Reshaping a minibinder for a stress-response barrel protein

The starting design is a largely helical minibinder of 91 residues, rich in arginine and ending in a short loop. Its target is a stress-response A/B barrel domain-containing protein from Micrococcales. As modelled, the binder has no settled way of sitting on it, so none of its residues has a dependable partner. All structures and outcomes here are computed, and nothing has been measured.

Target sequence: MIAHVAVFTFGPEMTEERTEALAVELRAMALRIPSIKRYTAGPNLRMRPGGADFGVVAVLEDQAGIDAYLDSPDHVDLVTTSIAPFLVQRQAVQVELPDDWAPLWEG

Starting binder: SYIDFRRQIREAERMIRNLRRARRRESSDDLSDEDSDDFSRRERRRLRRALRAAERLLRKAIRALRQGQSVDSILRIFRRLFRYLLRYDFA

This is the structural model for those sequences.
Amino acid sequence: MIAHVAVFTFGPEMTEERTEALAVELRAMALRIPSIKRYTAGPNLRMRPGGADFGVVAVLEDQAGIDAYLDSPDHVDLVTTSIAPFLVQRQAVQVELPDDWAPLWEG
Amino acid sequence: SYIDFRRQIREAERMIRNLRRARRRESSDDLSDEDSDDFSRRERRRLRRALRAAERLLRKAIRALRQGQSVDSILRIFRRLFRYLLRYDFA
């Protein structure tokens, strides 16, 4: 399986209210995209200073799942109307999740 | 709903600049075996086509905005534009 991880830095017009709305909209969007196995999105918790403002973690099965998610009209529309207008920086990566992924600490 | 297309234009321009930079880096090339060479050639062609399509769509969006086309018409152009740009994760 694949983890798609994206982080965003926003300009000053991205208010706290808009950030919360974006997190809600993204989670609702994910429920409409069958290829998404697991999903979360929200503002940076600020446990350390610096870093991006907002993060997304999506889990998909393979390349076809990634394409179905990222090319989805729902995803593209949300990016176009609710992310791109406020975006200063975006970075994304896809990393492999092994099928036998287990806790590192036993016993 | 209110939409400020100047912000979408600015973001699209930034992403296109990043793609142009990435295209130049791809043509500098990787030293790899024959299988990687075939894959790299296909990927470079896809990037060139996506960049050309994105540039055309941005010009179309700017023209549509200047012509006073409807919000829905201009949004359809930007949706197509960001579909190309979001396939590439270059900063």

Each round makes substitutions in the reference, meaning the best design so far, and is compared with it. Substitutions are always in the binder.

Round 1 makes F78E and F82N, replacing two phenylalanines in the third helix that have no known contacts. For this binder, the pair is predicted to hinder binding. No reliable pose emerges. Trading aromatic rings for polar groups may remove surface useful for folding or docking.

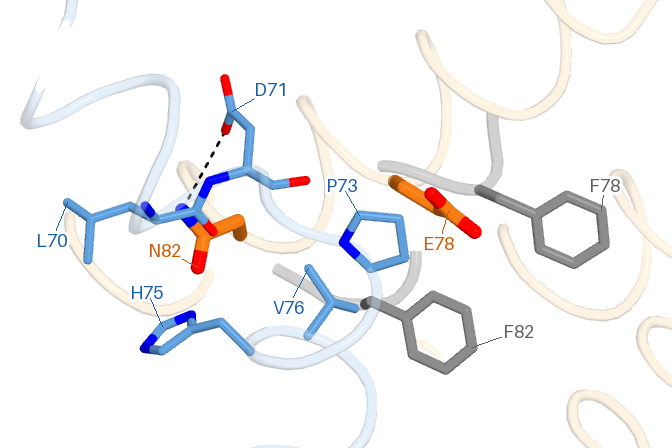
F78E and F82N near target Leu70, His75 and Val76, with the old binder laid onto the new pose, old side chains in gray, new ones in orange and target residues in blue. In every panel, a dashed line is a polar contact in that particular model; the text counts only contacts that most of the models share.

Round 2 combines Q8Y in the first helix with R87N in the third, both at positions without established partners. If these were made, binding would probably be compromised. The binder gains a ring and loses a positive charge, but its placement stays uncertain and neither change can be singled out.

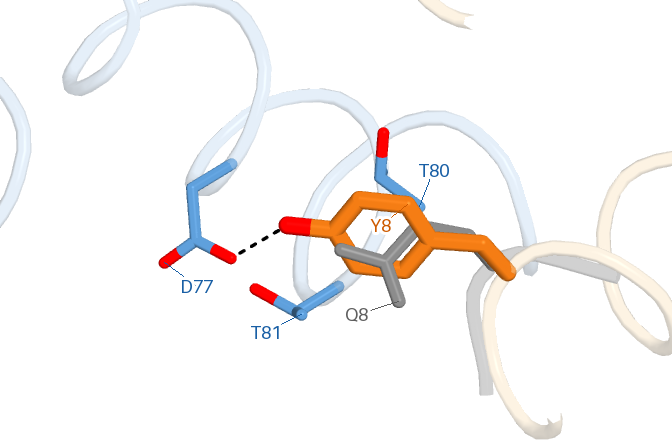
Q8Y with target Asp77, Thr80 and Thr81, the old binder laid onto the new pose.

Round 3 tries E11M in the first helix and D89E in the end loop, where neither original acid has a defined contact. The thing to know about this pair is that it should leave the predicted interaction about where it was. Met11 rests against target Leu87, a natural match between hydrophobic side chains, while Glu89 only grazes target Arg90, Ala92 and Gln94. These contacts apparently add too little, and the starting design remains the reference.

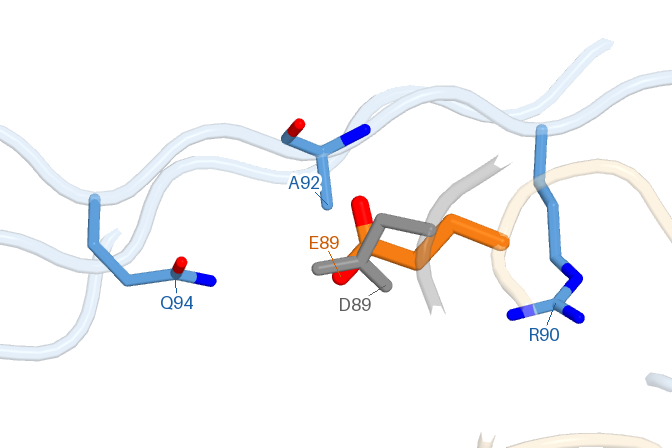
D89E beside target Arg90, Ala92 and Gln94.

Round 4 brings R7Y and R87I, exchanging unplaced arginines in the first and third helices for more hydrophobic residues. Together they are expected to hinder binding. Neither newcomer finds a definite partner, a reminder that greasy side chains need a matching surface to be useful.

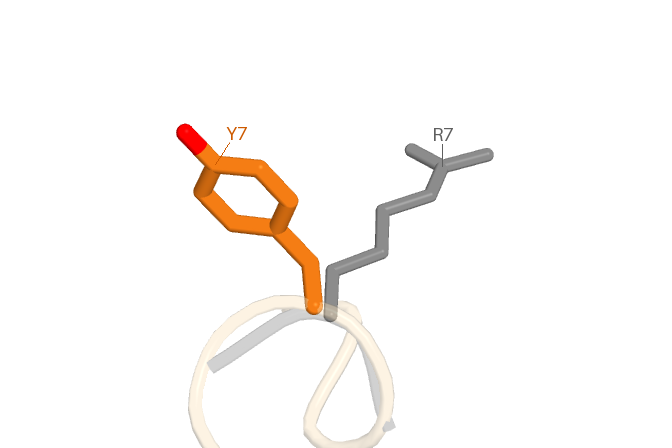
R7Y, with the old binder laid onto the new pose and no target residue near enough to draw.

Round 5 pairs L75N with R87N, putting asparagine at two third-helix positions whose contacts are unknown. With both in place, binding would probably suffer. The pose is still unresolved. Asparagine is a poor helix former, which could matter here, though that is only an inference.

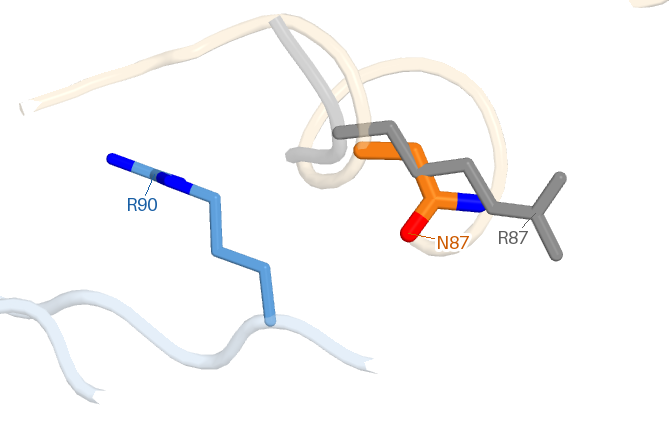
R87N near target Arg90, the old binder laid onto the new pose.

In round 6, Q8I and D89L replace a polar residue in the first helix and an acid in the loop, neither with a firm position on the target. The predicted effect is a weaker interaction. The new hydrocarbon side chains acquire no trustworthy contacts that would explain it.

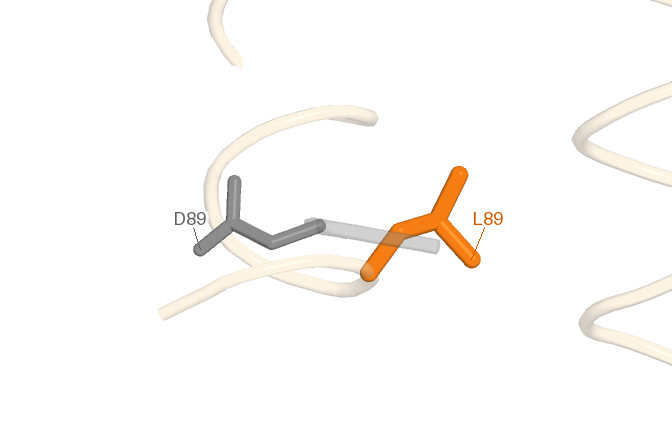
D89L in an overlay of the old binder on the new pose, with no target residue in drawing range.

Round 7 tests D89L alongside R79K, which changes a third-helix arginine with no assigned partner. For this binder, the combination is computed to hinder binding, and the model remains unsure where it docks. Lysine preserves the charge at 79, so the loss of the loop's acid is the larger chemical change, although it is not isolated.

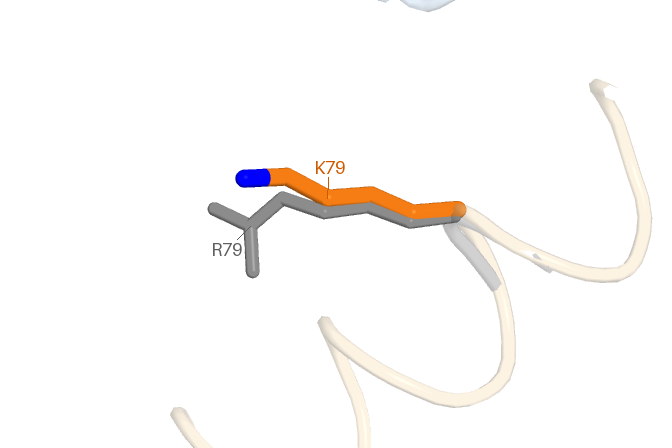
R79K, the old binder laid onto the new pose, with no target residue close enough to show.

Round 8 makes two conservative substitutions, F78Y and D89E, again with no known contacts to lose. If they were made, binding would probably be impaired. No clear pose appears. D89E was part of a neutral pair in round 3, which casts some suspicion on the tyrosine's added hydroxyl without proving anything.

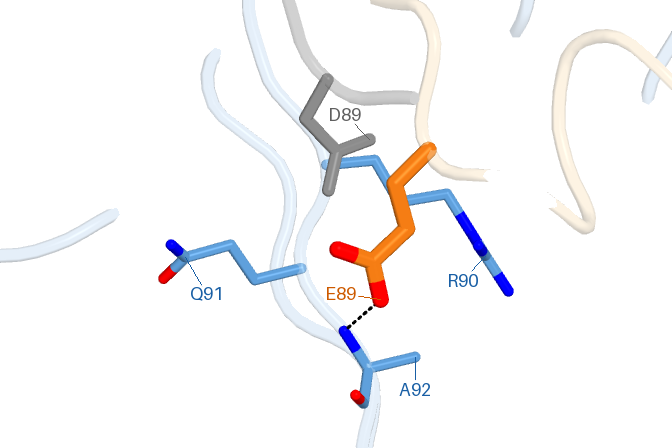
D89E with target Arg90, Gln91 and Ala92, the old binder laid onto the new pose.

Round 9 reverses a charge with E11K and enlarges a side chain with L75Y, at helix positions that have no fixed neighbors on the target. This pair is predicted to weaken the interaction. More positive charge may not suit such an arginine-rich helix, but no dependable contacts support that reading.

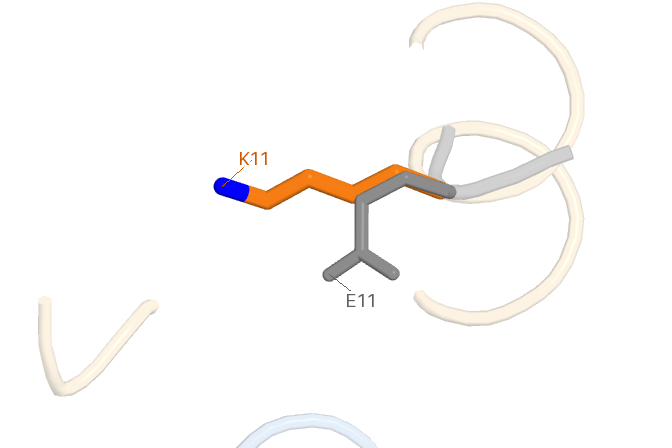
E11K, with the old binder laid onto the new pose and no target residue nearby to draw.

Round 10 removes two unplaced arginines from the third helix through R79S and R87N. The computed result is poorer binding, still without a defined pose. Every variant so far that replaces Arg87 has fared worse, which hints that it is useful, though each carried another substitution too.

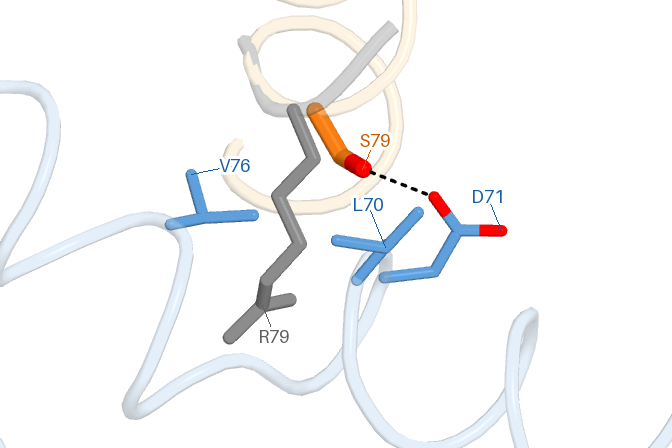
R79S near target Leu70, Asp71 and Val76, the old binder laid onto the new pose.

Round 11 shortens one acid with E11D and neutralizes another with D89S, neither having a known partner. Were these made, binding would probably be compromised. The binder stays unanchored. Aspartate suits a helix less well than glutamate, and serine cannot form a salt bridge, so either could contribute.

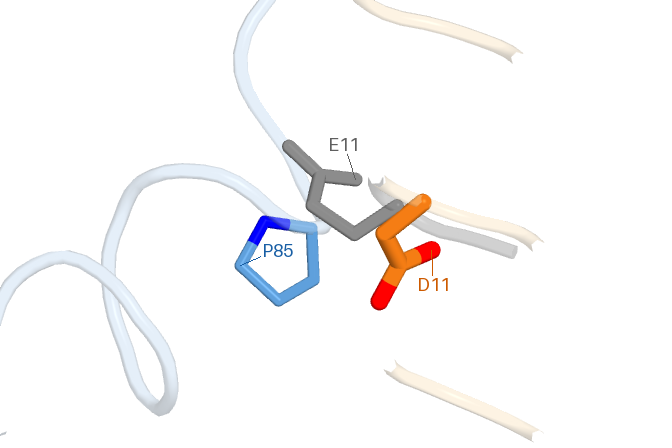
E11D beside target Pro85, the old binder laid onto the new pose.

Round 12 combines R83K in the third helix with D89F in the loop, where the original contacts are likewise undefined. The pair is expected to weaken the interaction, and the new ring finds no secure resting place. Leucine, serine and phenylalanine at 89 have now all appeared in poorer variants, consistent with a preference for an acid there.

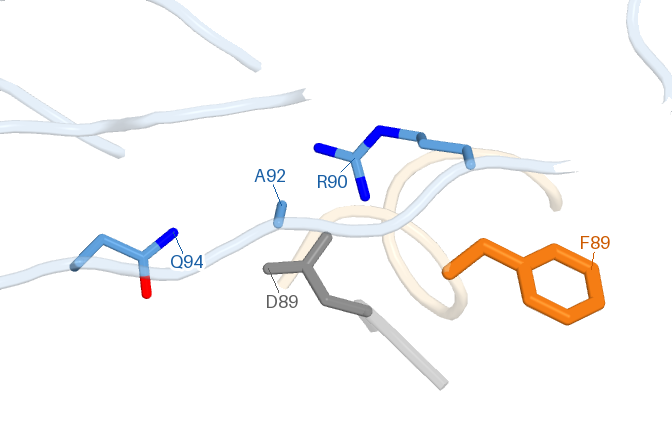
D89F with target Arg90, Ala92 and Gln94.

Round 13 makes Q8N and A91L, shortening a first-helix side chain and enlarging the terminal alanine, both without established contacts. For this binder, the pair is predicted to be roughly binding-neutral. Leucine offers more hydrophobic surface, but in this combination the pose stays uncertain. The reference is unchanged.

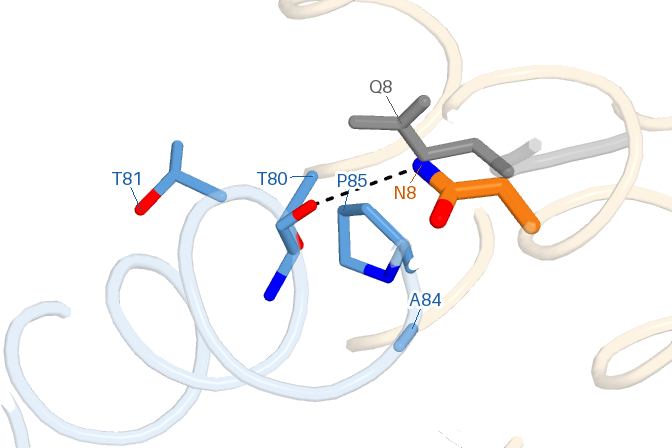
Q8N near target Thr80, Thr81, Ala84 and Pro85.

Round 14 joins R14D in the first helix to R79K in the third, replacing arginines with no reliable target neighbors. If these were made, binding would probably be little affected. There are no firm contacts to show whether both are tolerated or one offsets the other, and neither is kept.

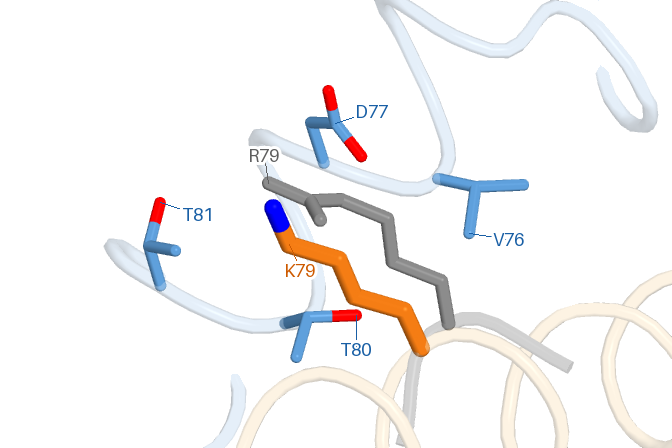
R79K with target Val76, Asp77, Thr80 and Thr81.

Round 15 tries R83K with A91E, changing an unplaced arginine and giving the equally unplaced terminal residue an acidic side chain. The prediction is a weaker interaction, with docking again unresolved. R83K was also in the poorer variant of round 12, so the glutamate cannot take the blame alone.

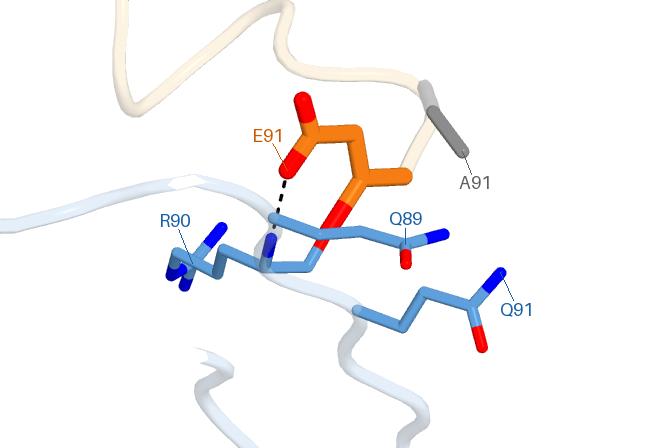
A91E near target Gln89, Arg90 and Gln91.

Round 16 makes L86I near the end of the third helix and A91F at the terminus, where neither old residue has a dependable contact. For this binder, the pair is predicted to help binding greatly, and it becomes the reference.

The binder now takes a defined pose. Ile86 lies against target Leu70, Val76 and Val79. Phe91 nestles among target Phe8, Val79, Ile83, Leu87 and Arg90, a mostly hydrophobic pocket between helix and strand. A broad aromatic ring plausibly fills space that alanine cannot reach, which would also fit the lack of gain with leucine or glutamate at 91. Still, the two substitutions arrive together, and the branched isoleucine may share the credit.

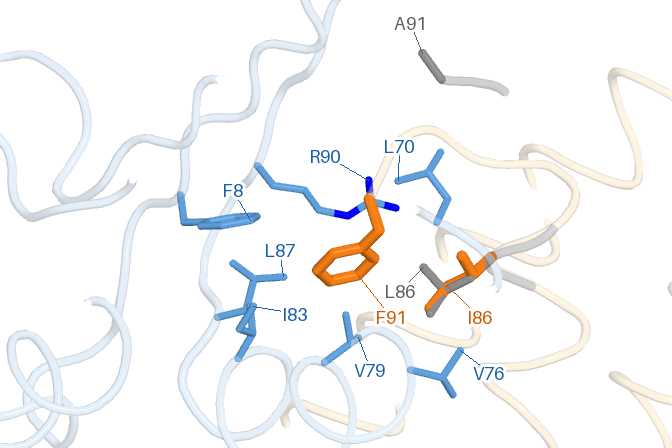
A91F and L86I among target Phe8, Leu70, Val76, Val79, Ile83, Leu87 and Arg90, the old binder laid onto the new pose.

Round 17 adds L75N and F90P to this reference. Leu75, in the third helix, only brushes target Thr80, while Phe90, in the loop, leans on target Ala92. If these were made, binding would probably be improved, and both are carried forward.

Asn75 stays peripheral, lightly touching target Thr80 and Thr81. Pro90 packs against target Leu70, and its backbone hydrogen-bonds to target Arg90. Its neighbors gain backbone hydrogen bonds too, Asp89 with target Arg90 and Phe91 with target His4. Proline restricts the backbone, so it may hold the tail in a shape that suits these bonds. The contacts point toward F90P, but its effect is not separated from that of L75N.

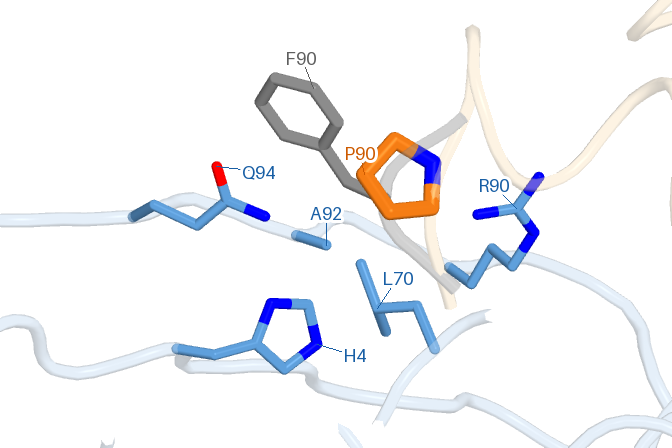
F90P with target His4, Leu70, Arg90, Ala92 and Gln94.

The round 17 design is the best overall. It carries L75N, L86I, F90P and A91F, has a confidently modelled interface and is predicted to bind far better than the start.

Final binder: SYIDFRRQIREAERMIRNLRRARRRESSDDLSDEDSDDFSRRERRRLRRALRAAERLLRKAIRALRQGQSVDSINRIFRRLFRYLIRYDPF

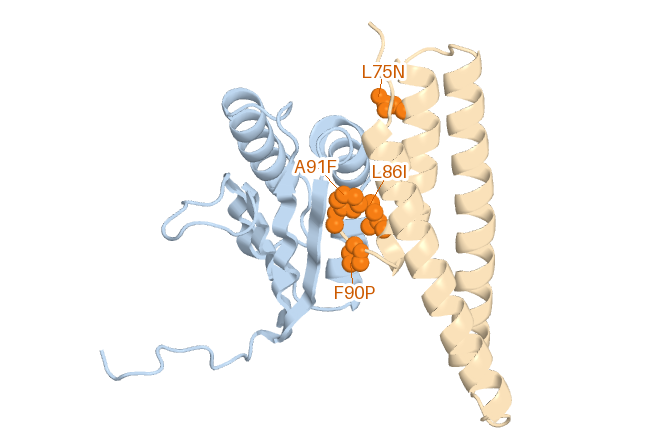
The whole final complex, with the target in pale blue, the binder in pale orange and side chains that differ from the start as orange spheres.

What the predictions favor against this target is a hydrophobic anchor on a well-shaped tail. That means an aromatic residue at binder position 91, reaching the pocket around target Phe8, Val79, Ile83 and Leu87, together with isoleucine at 86 against target Leu70 and Val79. Proline suits 90, with the tail's backbone free to bond to target His4 and Arg90. Binder Phe82 extends the hydrophobic contact across target Val79, Thr80 and Ala84.

Around that core, the model favors complementary charges. Binder Glu11 and Asp89 form salt bridges with target Arg90, and binder Arg79 pairs with target Asp77. Binder Arg7 pairs with target Glu13, lies along the loop from Pro85 to Leu87 and hydrogen-bonds to the backbone of Leu87, while binder Gln8 rests on target Ala84 and Pro85. Binder Arg14 sits close to the like-charged target Arg90, a possible liability, although reversing it alongside R79K brought no predicted gain in the starting design.

The changes to avoid are removing the acid at 89, putting a positive charge at 11, making 82 polar, placing an acid at 91 and stripping the arginines from 7, 79 or 87. These cautions are tentative, since each comes from paired substitutions in a binder that had no settled pose.